The starting design is a 69-residue minibinder that lays two helices against a largely helical site on a snake protein, von Willebrand factor A domain-containing protein 5A-like.

Target sequence: MSSVSLLMQKGSHARQRPVQKTAVLKSGTFEAREPEPSDAKEEESPLLKLVSLQNADGSWPHGSALATLLGLSEAEISDKAPAHVAPDIWATVLAILWLHLNAAEQKDEWELLEGKAVHWLQVNAGVQLAKCVKAGNAVLRSRVSRQVFEL

Starting binder: SPEARRARVRRMIIILARFLGWLEADDRRASEASGNPDSFRAMSPQTRERLVPALAKADEYLERIRALQ

The two are predicted to dock like this:
């Protein structure tokens, strides 16, 4: 039994129904301006949406979900990719650049995941990585250092 | 703000849980490839070189979560 297996002991899978919260206090105003109950969804943050798309090997798949998060169409992303670069390599570069551009203040939250992605890129992109970083910075209008990718 | 801190902790817990799940999957693959139930000892040196630092990073991340609470 490995240390990782011990850390990942499966917890309960019980799905609990949300407790319905009743508004107990009513004001005399016609608009009940109570704060929404604590179940008012914060829309899943853009960071968590991006994280949810990441594959276990650290890569990001290309596709419409990623394009939407980046604020681009799939066509724009495809058109701007360097020649002969696999779509998932390009997507993974763009995802990392997006994190640095848009979630820099939360870097301590996602840097754990960045390491796995950069390793995946080193293995799979090879010599193409530098041109992908340069092209990706141009696409996102970012200036993320090449050192993020261990170049 | 206390609300922002709680939201941040919640995000970090979610991210840690995903990362640990990936490490467990990596460990399981290494165990299956070796045919040895003691996967840590049986895994290739190359795989172990990656897994050990990843576990250390997960521990550091957990400490940051605890410090925020």

The binder's first helix sets Ile14, Ile15 and Phe19 on a hydrophobic patch formed by target Leu48, Val51, Leu112 and Leu113. Around it, binder Arg8, Arg11 and Asp26 form salt bridges with target Asp108, Glu109 and Lys116, respectively. The second helix reaches from target Asp108 to His119. All structures and outcomes here are computed predictions, untested by experiment. Each trial is compared with the reference, the best design so far.

The first trial, R50Y, replaces a second-helix arginine that rests on target His119. Once the swap is made, the predicted interaction is undermined, and the start remains the reference. The tyrosine lies against target Gly115 and Lys116, while the binder shifts and its Tyr61 loses hold of target Glu109. The new packing may not repay those losses.

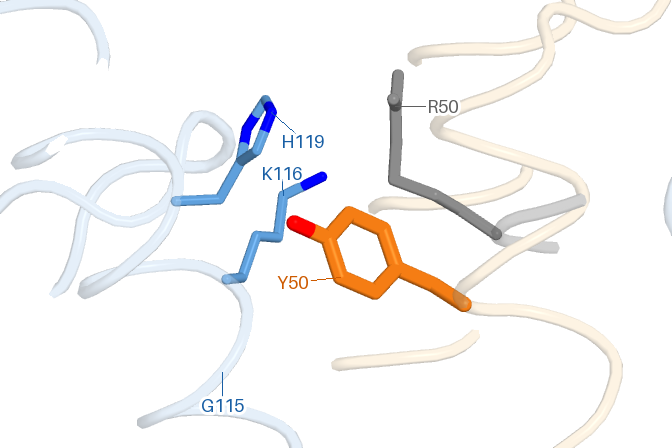
R50Y beside target Gly115, Lys116 and His119, with the old side chain gray, the new one orange and target residues blue. Each close-up shows one of several predicted models, with close polar atoms joined by dashes; the text counts only contacts that most of the models share.

R11M alters an arginine that leans on target Leu48 and pairs with Glu109. What this variant does to predicted binding is reduce it sharply. Methionine packs against target Leu47 and Leu48 but cannot form the salt bridge, which suggests that the charge matters more than added hydrophobic contact.

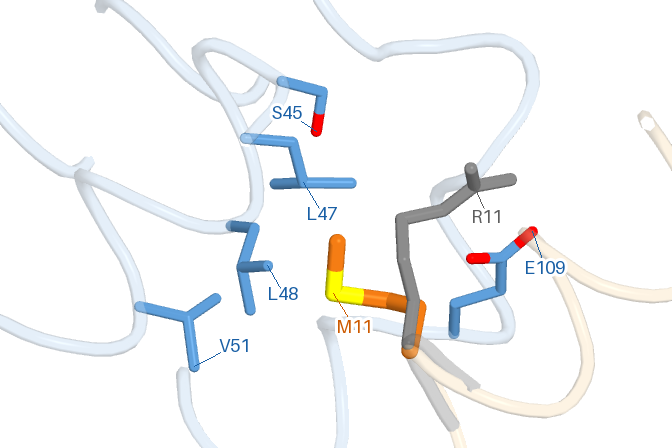
R11M with target Ser45, Leu47, Leu48, Val51 and Glu109.

W22S replaces a tryptophan spread across target Gln54, Asn55, Ala56, Leu113 and Lys116. The variant's computed affinity comes out ahead, and it becomes the reference. Serine still touches target Ala56 and hydrogen-bonds to Lys116 through both side chain and backbone. In the adjusted pose, binder Arg18 gains a bond to the backbone of target Ser52. These polar contacts plausibly outweigh the lost ring surface.

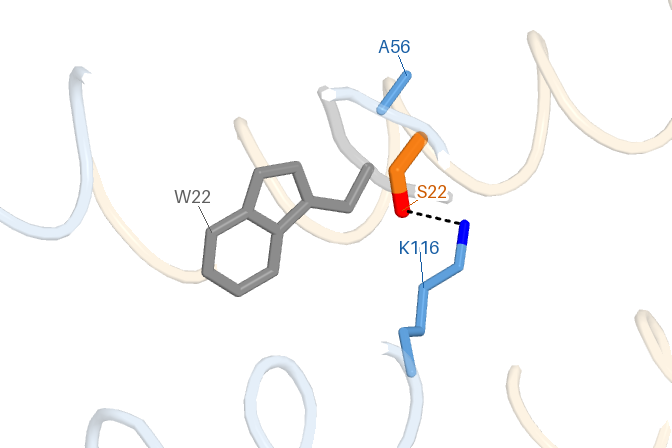
W22S with target Ala56 and Lys116.

F19P changes the phenylalanine seated on target Leu112, Leu113 and Lys116. The predicted verdict is strongly detrimental. The variant cannot be placed reliably on the target, so its contacts are unknown. Proline lacks both the aromatic ring and the amide hydrogen that a helix needs, and probably damages packing and helix together.

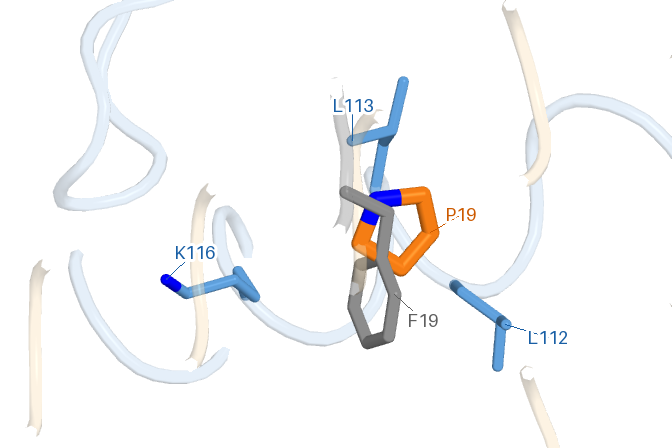
F19P laid onto the earlier pose, with target Leu112, Leu113 and Lys116.

D27L/R50F exchanges an aspartate with no lasting target contact and the arginine that now lies on target Lys116. With both swaps made, the modelled interaction is strengthened, and both pass into the reference. Binder Leu27 stays free of the target, while Phe50 covers target Gly115, Lys116 and His119, and binder Thr47 gains a hydrogen bond to that histidine. The ring's fit is a plausible cause, since tyrosine missed the histidine, but neither swap is tested alone.

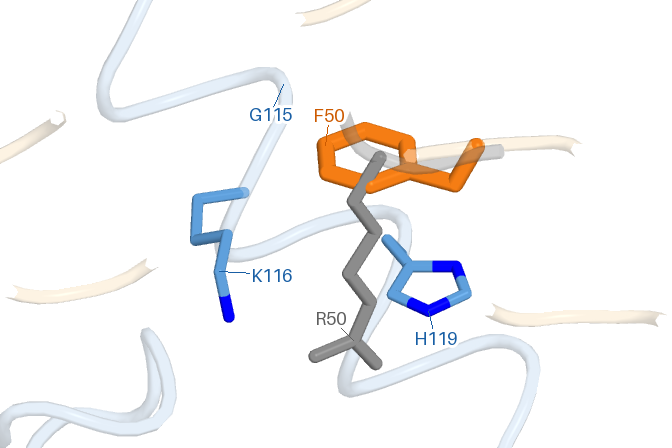
R50F with target Gly115, Lys116 and His119.

L20Q concerns a leucine that has no stable partner on the target in this reference. It does essentially nothing to predicted binding and is not kept. Glutamine only grazes target Ser3, so the position probably contributes little.

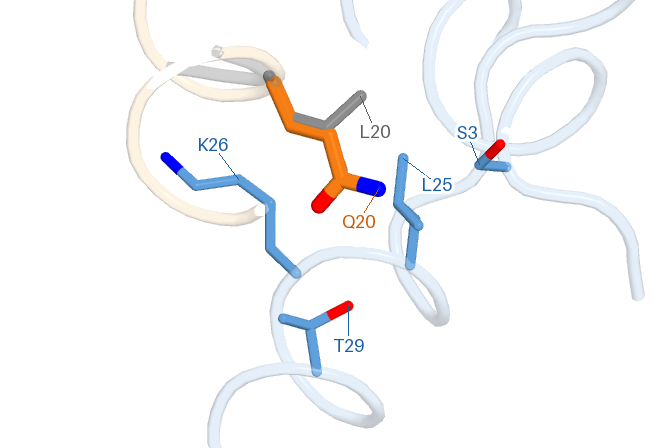
L20Q with target Ser3, Leu25, Lys26 and Thr29.

S22N/Y61F alters two hydrogen-bonding residues. The serine bonds to target Lys116 and the Ala56 backbone; the tyrosine bonds to the backbone of target Glu109 and rests on Glu109 and Leu112. Expected affinity comes out far behind the reference. Asparagine merely touches target Ala56, and phenylalanine keeps the ring packing without the bond. The lost hydrogen bonds may explain the drop, though it cannot be divided between the swaps.

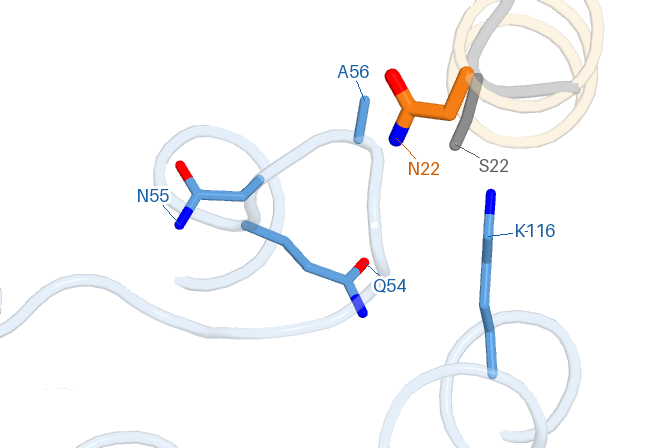
S22N with target Gln54, Asn55, Ala56 and Lys116.

S22W returns tryptophan in place of the serine bonded to target Ala56 and Lys116. The computed verdict is detrimental. The ring regains its broad footprint, but the serine's bonds are gone and binder Arg18 lets go of target Ser52. Accommodating the indole seems to cost neighbouring contacts.

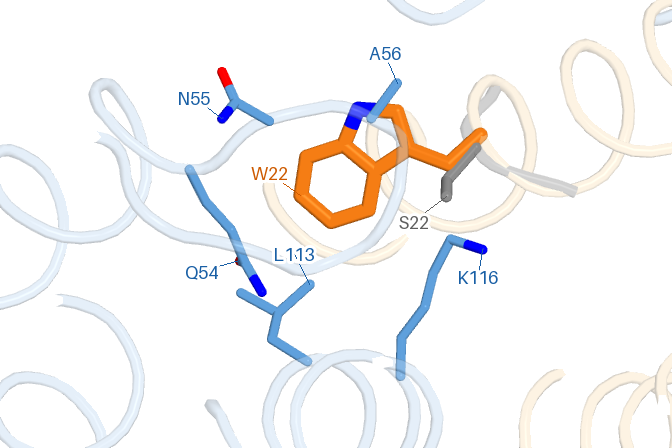
S22W with target Gln54, Asn55, Ala56, Leu113 and Lys116.

D26T/L62Y replaces the aspartate paired with target Lys116 and a leucine outside the interface. Once these swaps are made, the predicted interaction weakens. Threonine hydrogen-bonds to the lysine, and the tyrosine finds no regular partner. Trading a salt bridge for a neutral bond is the likelier cause, although the tyrosine may share in it.

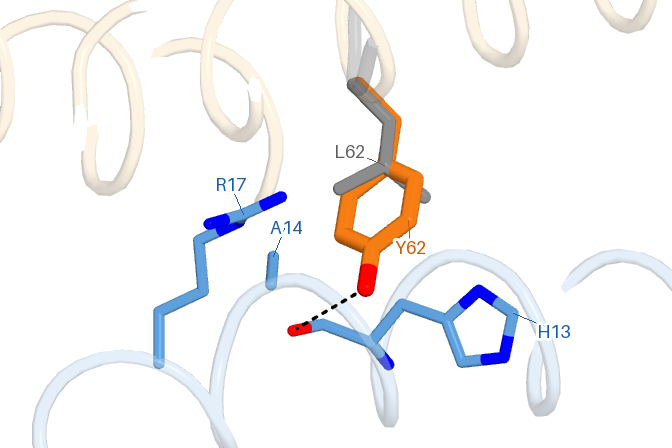
L62Y with target His13, Ala14 and Arg17.

R10Q removes the charge from a first-helix position that makes no sustained target contact. The effect on modelled binding is negligible, and the reference stands. Glutamine is equally unengaged, suggesting that this charge, unlike that of binder Arg11 next door, has little role in recognition.

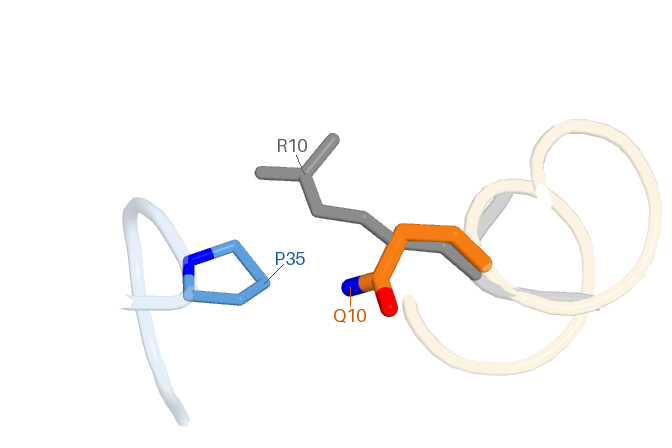
R10Q with target Pro35.

S22F puts another aromatic ring in place of the serine that bonds to target Ala56 and Lys116. Predicted affinity comes out even, and serine stays. Phenylalanine touches the same target residues as tryptophan, and binder Arg18 again loses its bond to target Ser52, though it keeps its packing there. The smaller ring may fit just well enough to offset the missing hydrogen bonds, so bulk as such is not excluded.

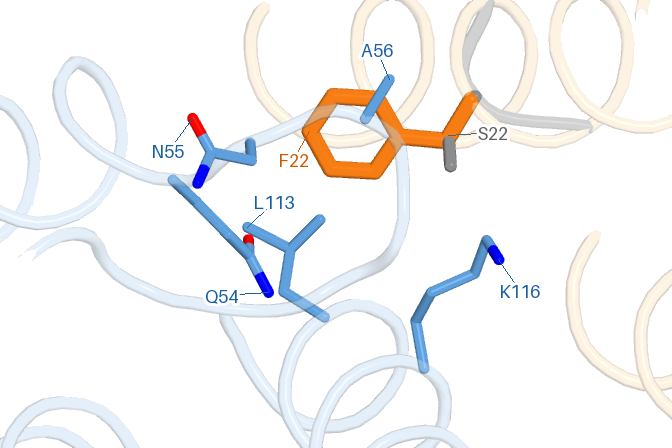
S22F with target Gln54, Asn55, Ala56, Leu113 and Lys116.

R11I sets a branched hydrophobic residue where arginine meets target Leu48 and Glu109. In the prediction, the swap proves detrimental. Isoleucine touches target Leu47 instead, and binder Ile14, Ile15 and Phe19 each lose a contact as the pose moves. As with methionine, the absent salt bridge is the probable reason.

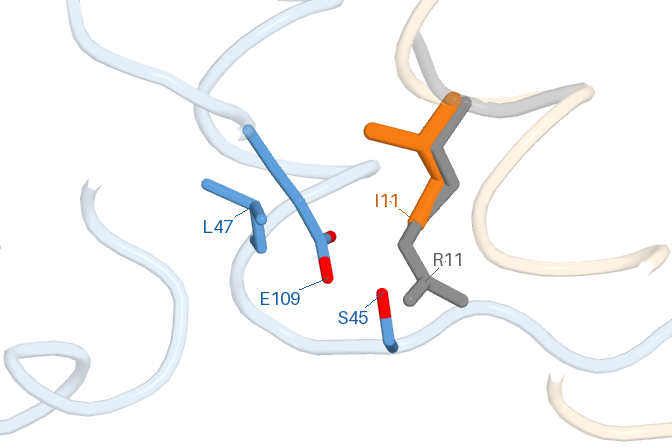
R11I with target Ser45, Leu47 and Glu109.

A17P/Q46E changes a first-helix alanine that stays clear of the target and a glutamine lying on target Val123. With the pair in place, the computed interaction is severely undermined. Proline makes no lasting contact either, and glutamate only brushes target His119. A proline in mid-helix could distort the main binding surface, but its effect is not separated from the glutamate's.

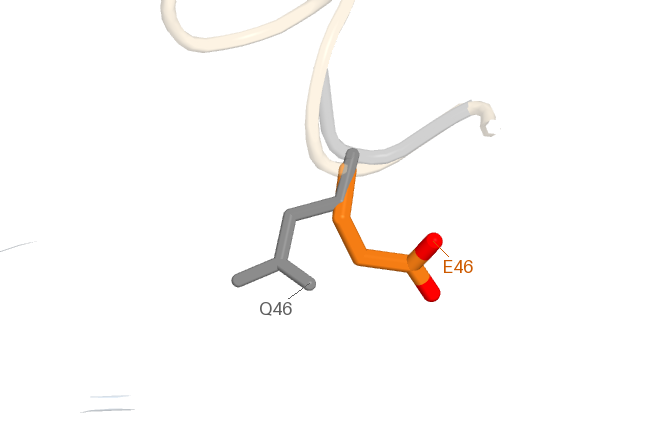
Q46E, with no target residue near enough to be drawn.

T47D replaces the threonine that hydrogen-bonds to target His119. What it does to predicted binding is improve it, and the variant becomes the reference. Aspartate keeps the same partner, so the contacts alone do not explain the gain. A carboxylate may accept a stronger hydrogen bond, particularly if the histidine is protonated.

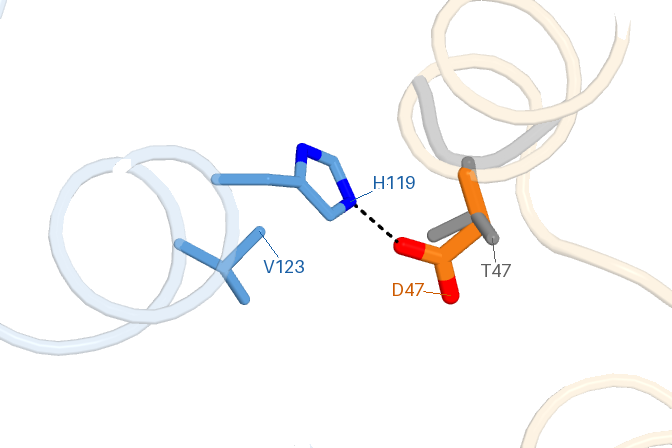
T47D with target His119 and Val123.

L16Y/E24Y alters two marginal contacts, a leucine grazing target Leu112 and a glutamate grazing target Leu7 and Ser12. Modelled affinity comes out level with the reference, and neither swap is kept. Binder Tyr16 bonds to target Ser3 and rests on Leu6, while binder Tyr24 skims target Leu7 and Arg15. Binder Ser22 meanwhile loses its hydrogen bonds, which may cancel any benefit.

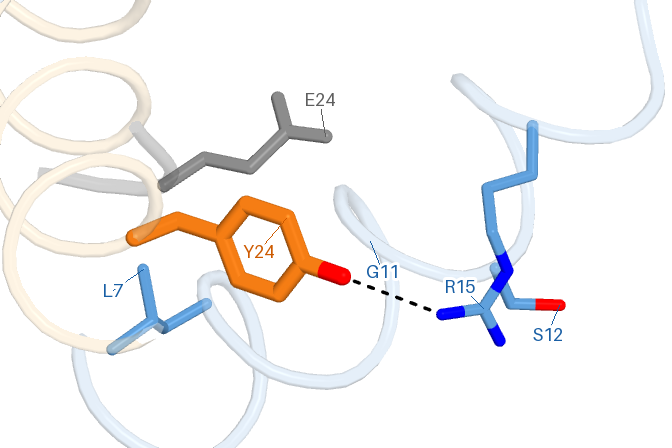
E24Y with target Leu7, Gly11, Ser12 and Arg15.

E24D shortens that same glutamate at the edge of target Leu7 and Ser12. The swap is predicted to be inconsequential, leaving the reference unchanged. Aspartate makes no persistent contact, and so faint a touch was probably worth little.

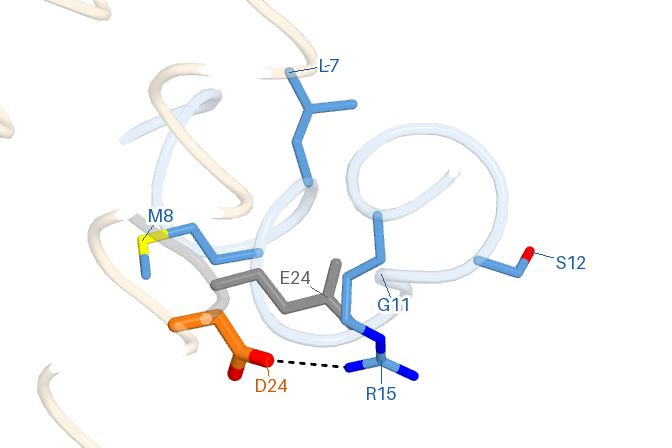
E24D with target Leu7, Met8, Gly11, Ser12 and Arg15.

The best design of the series carries W22S/D27L/T47D/R50F. Its interface is modelled with confidence, and in predicted binding it ranks far above the start.

Final binder: SPEARRARVRRMIIILARFLGSLEADLRRASEASGNPDSFRAMSPQDREFLVPALAKADEYLERIRALQ

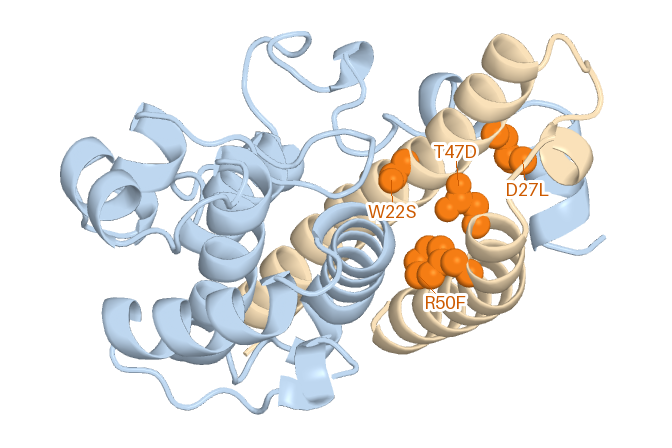
The final complex, with the target pale blue, the binder pale orange and side chains that differ from the start as orange spheres.

For this target, the predictions favor an unbroken first helix with hydrophobic side chains at binder positions 14, 15 and 19, flanked by matching charges: Arg11 for target Glu109 and, probably, Asp26 for target Lys116. Binder Arg8 and Arg64 add salt bridges and Arg18 grips the target backbone, though none of these three is varied. At binder position 22, a hydrogen-bonding serine is preferred to tryptophan, with phenylalanine about equal to serine.

On the second helix, the favored arrangement has binder Asp47 facing target His119. Evidence from paired swaps also points to binder Phe50 over target Gly115, Lys116 and His119, and to binder Tyr61 bonded to the backbone of target Glu109. Binder positions 10, 20 and 24 tolerate the swaps tried. The changes to avoid are proline in the first helix, hydrophobic replacements for Arg11 and, at least in the starting background, tyrosine at position 50.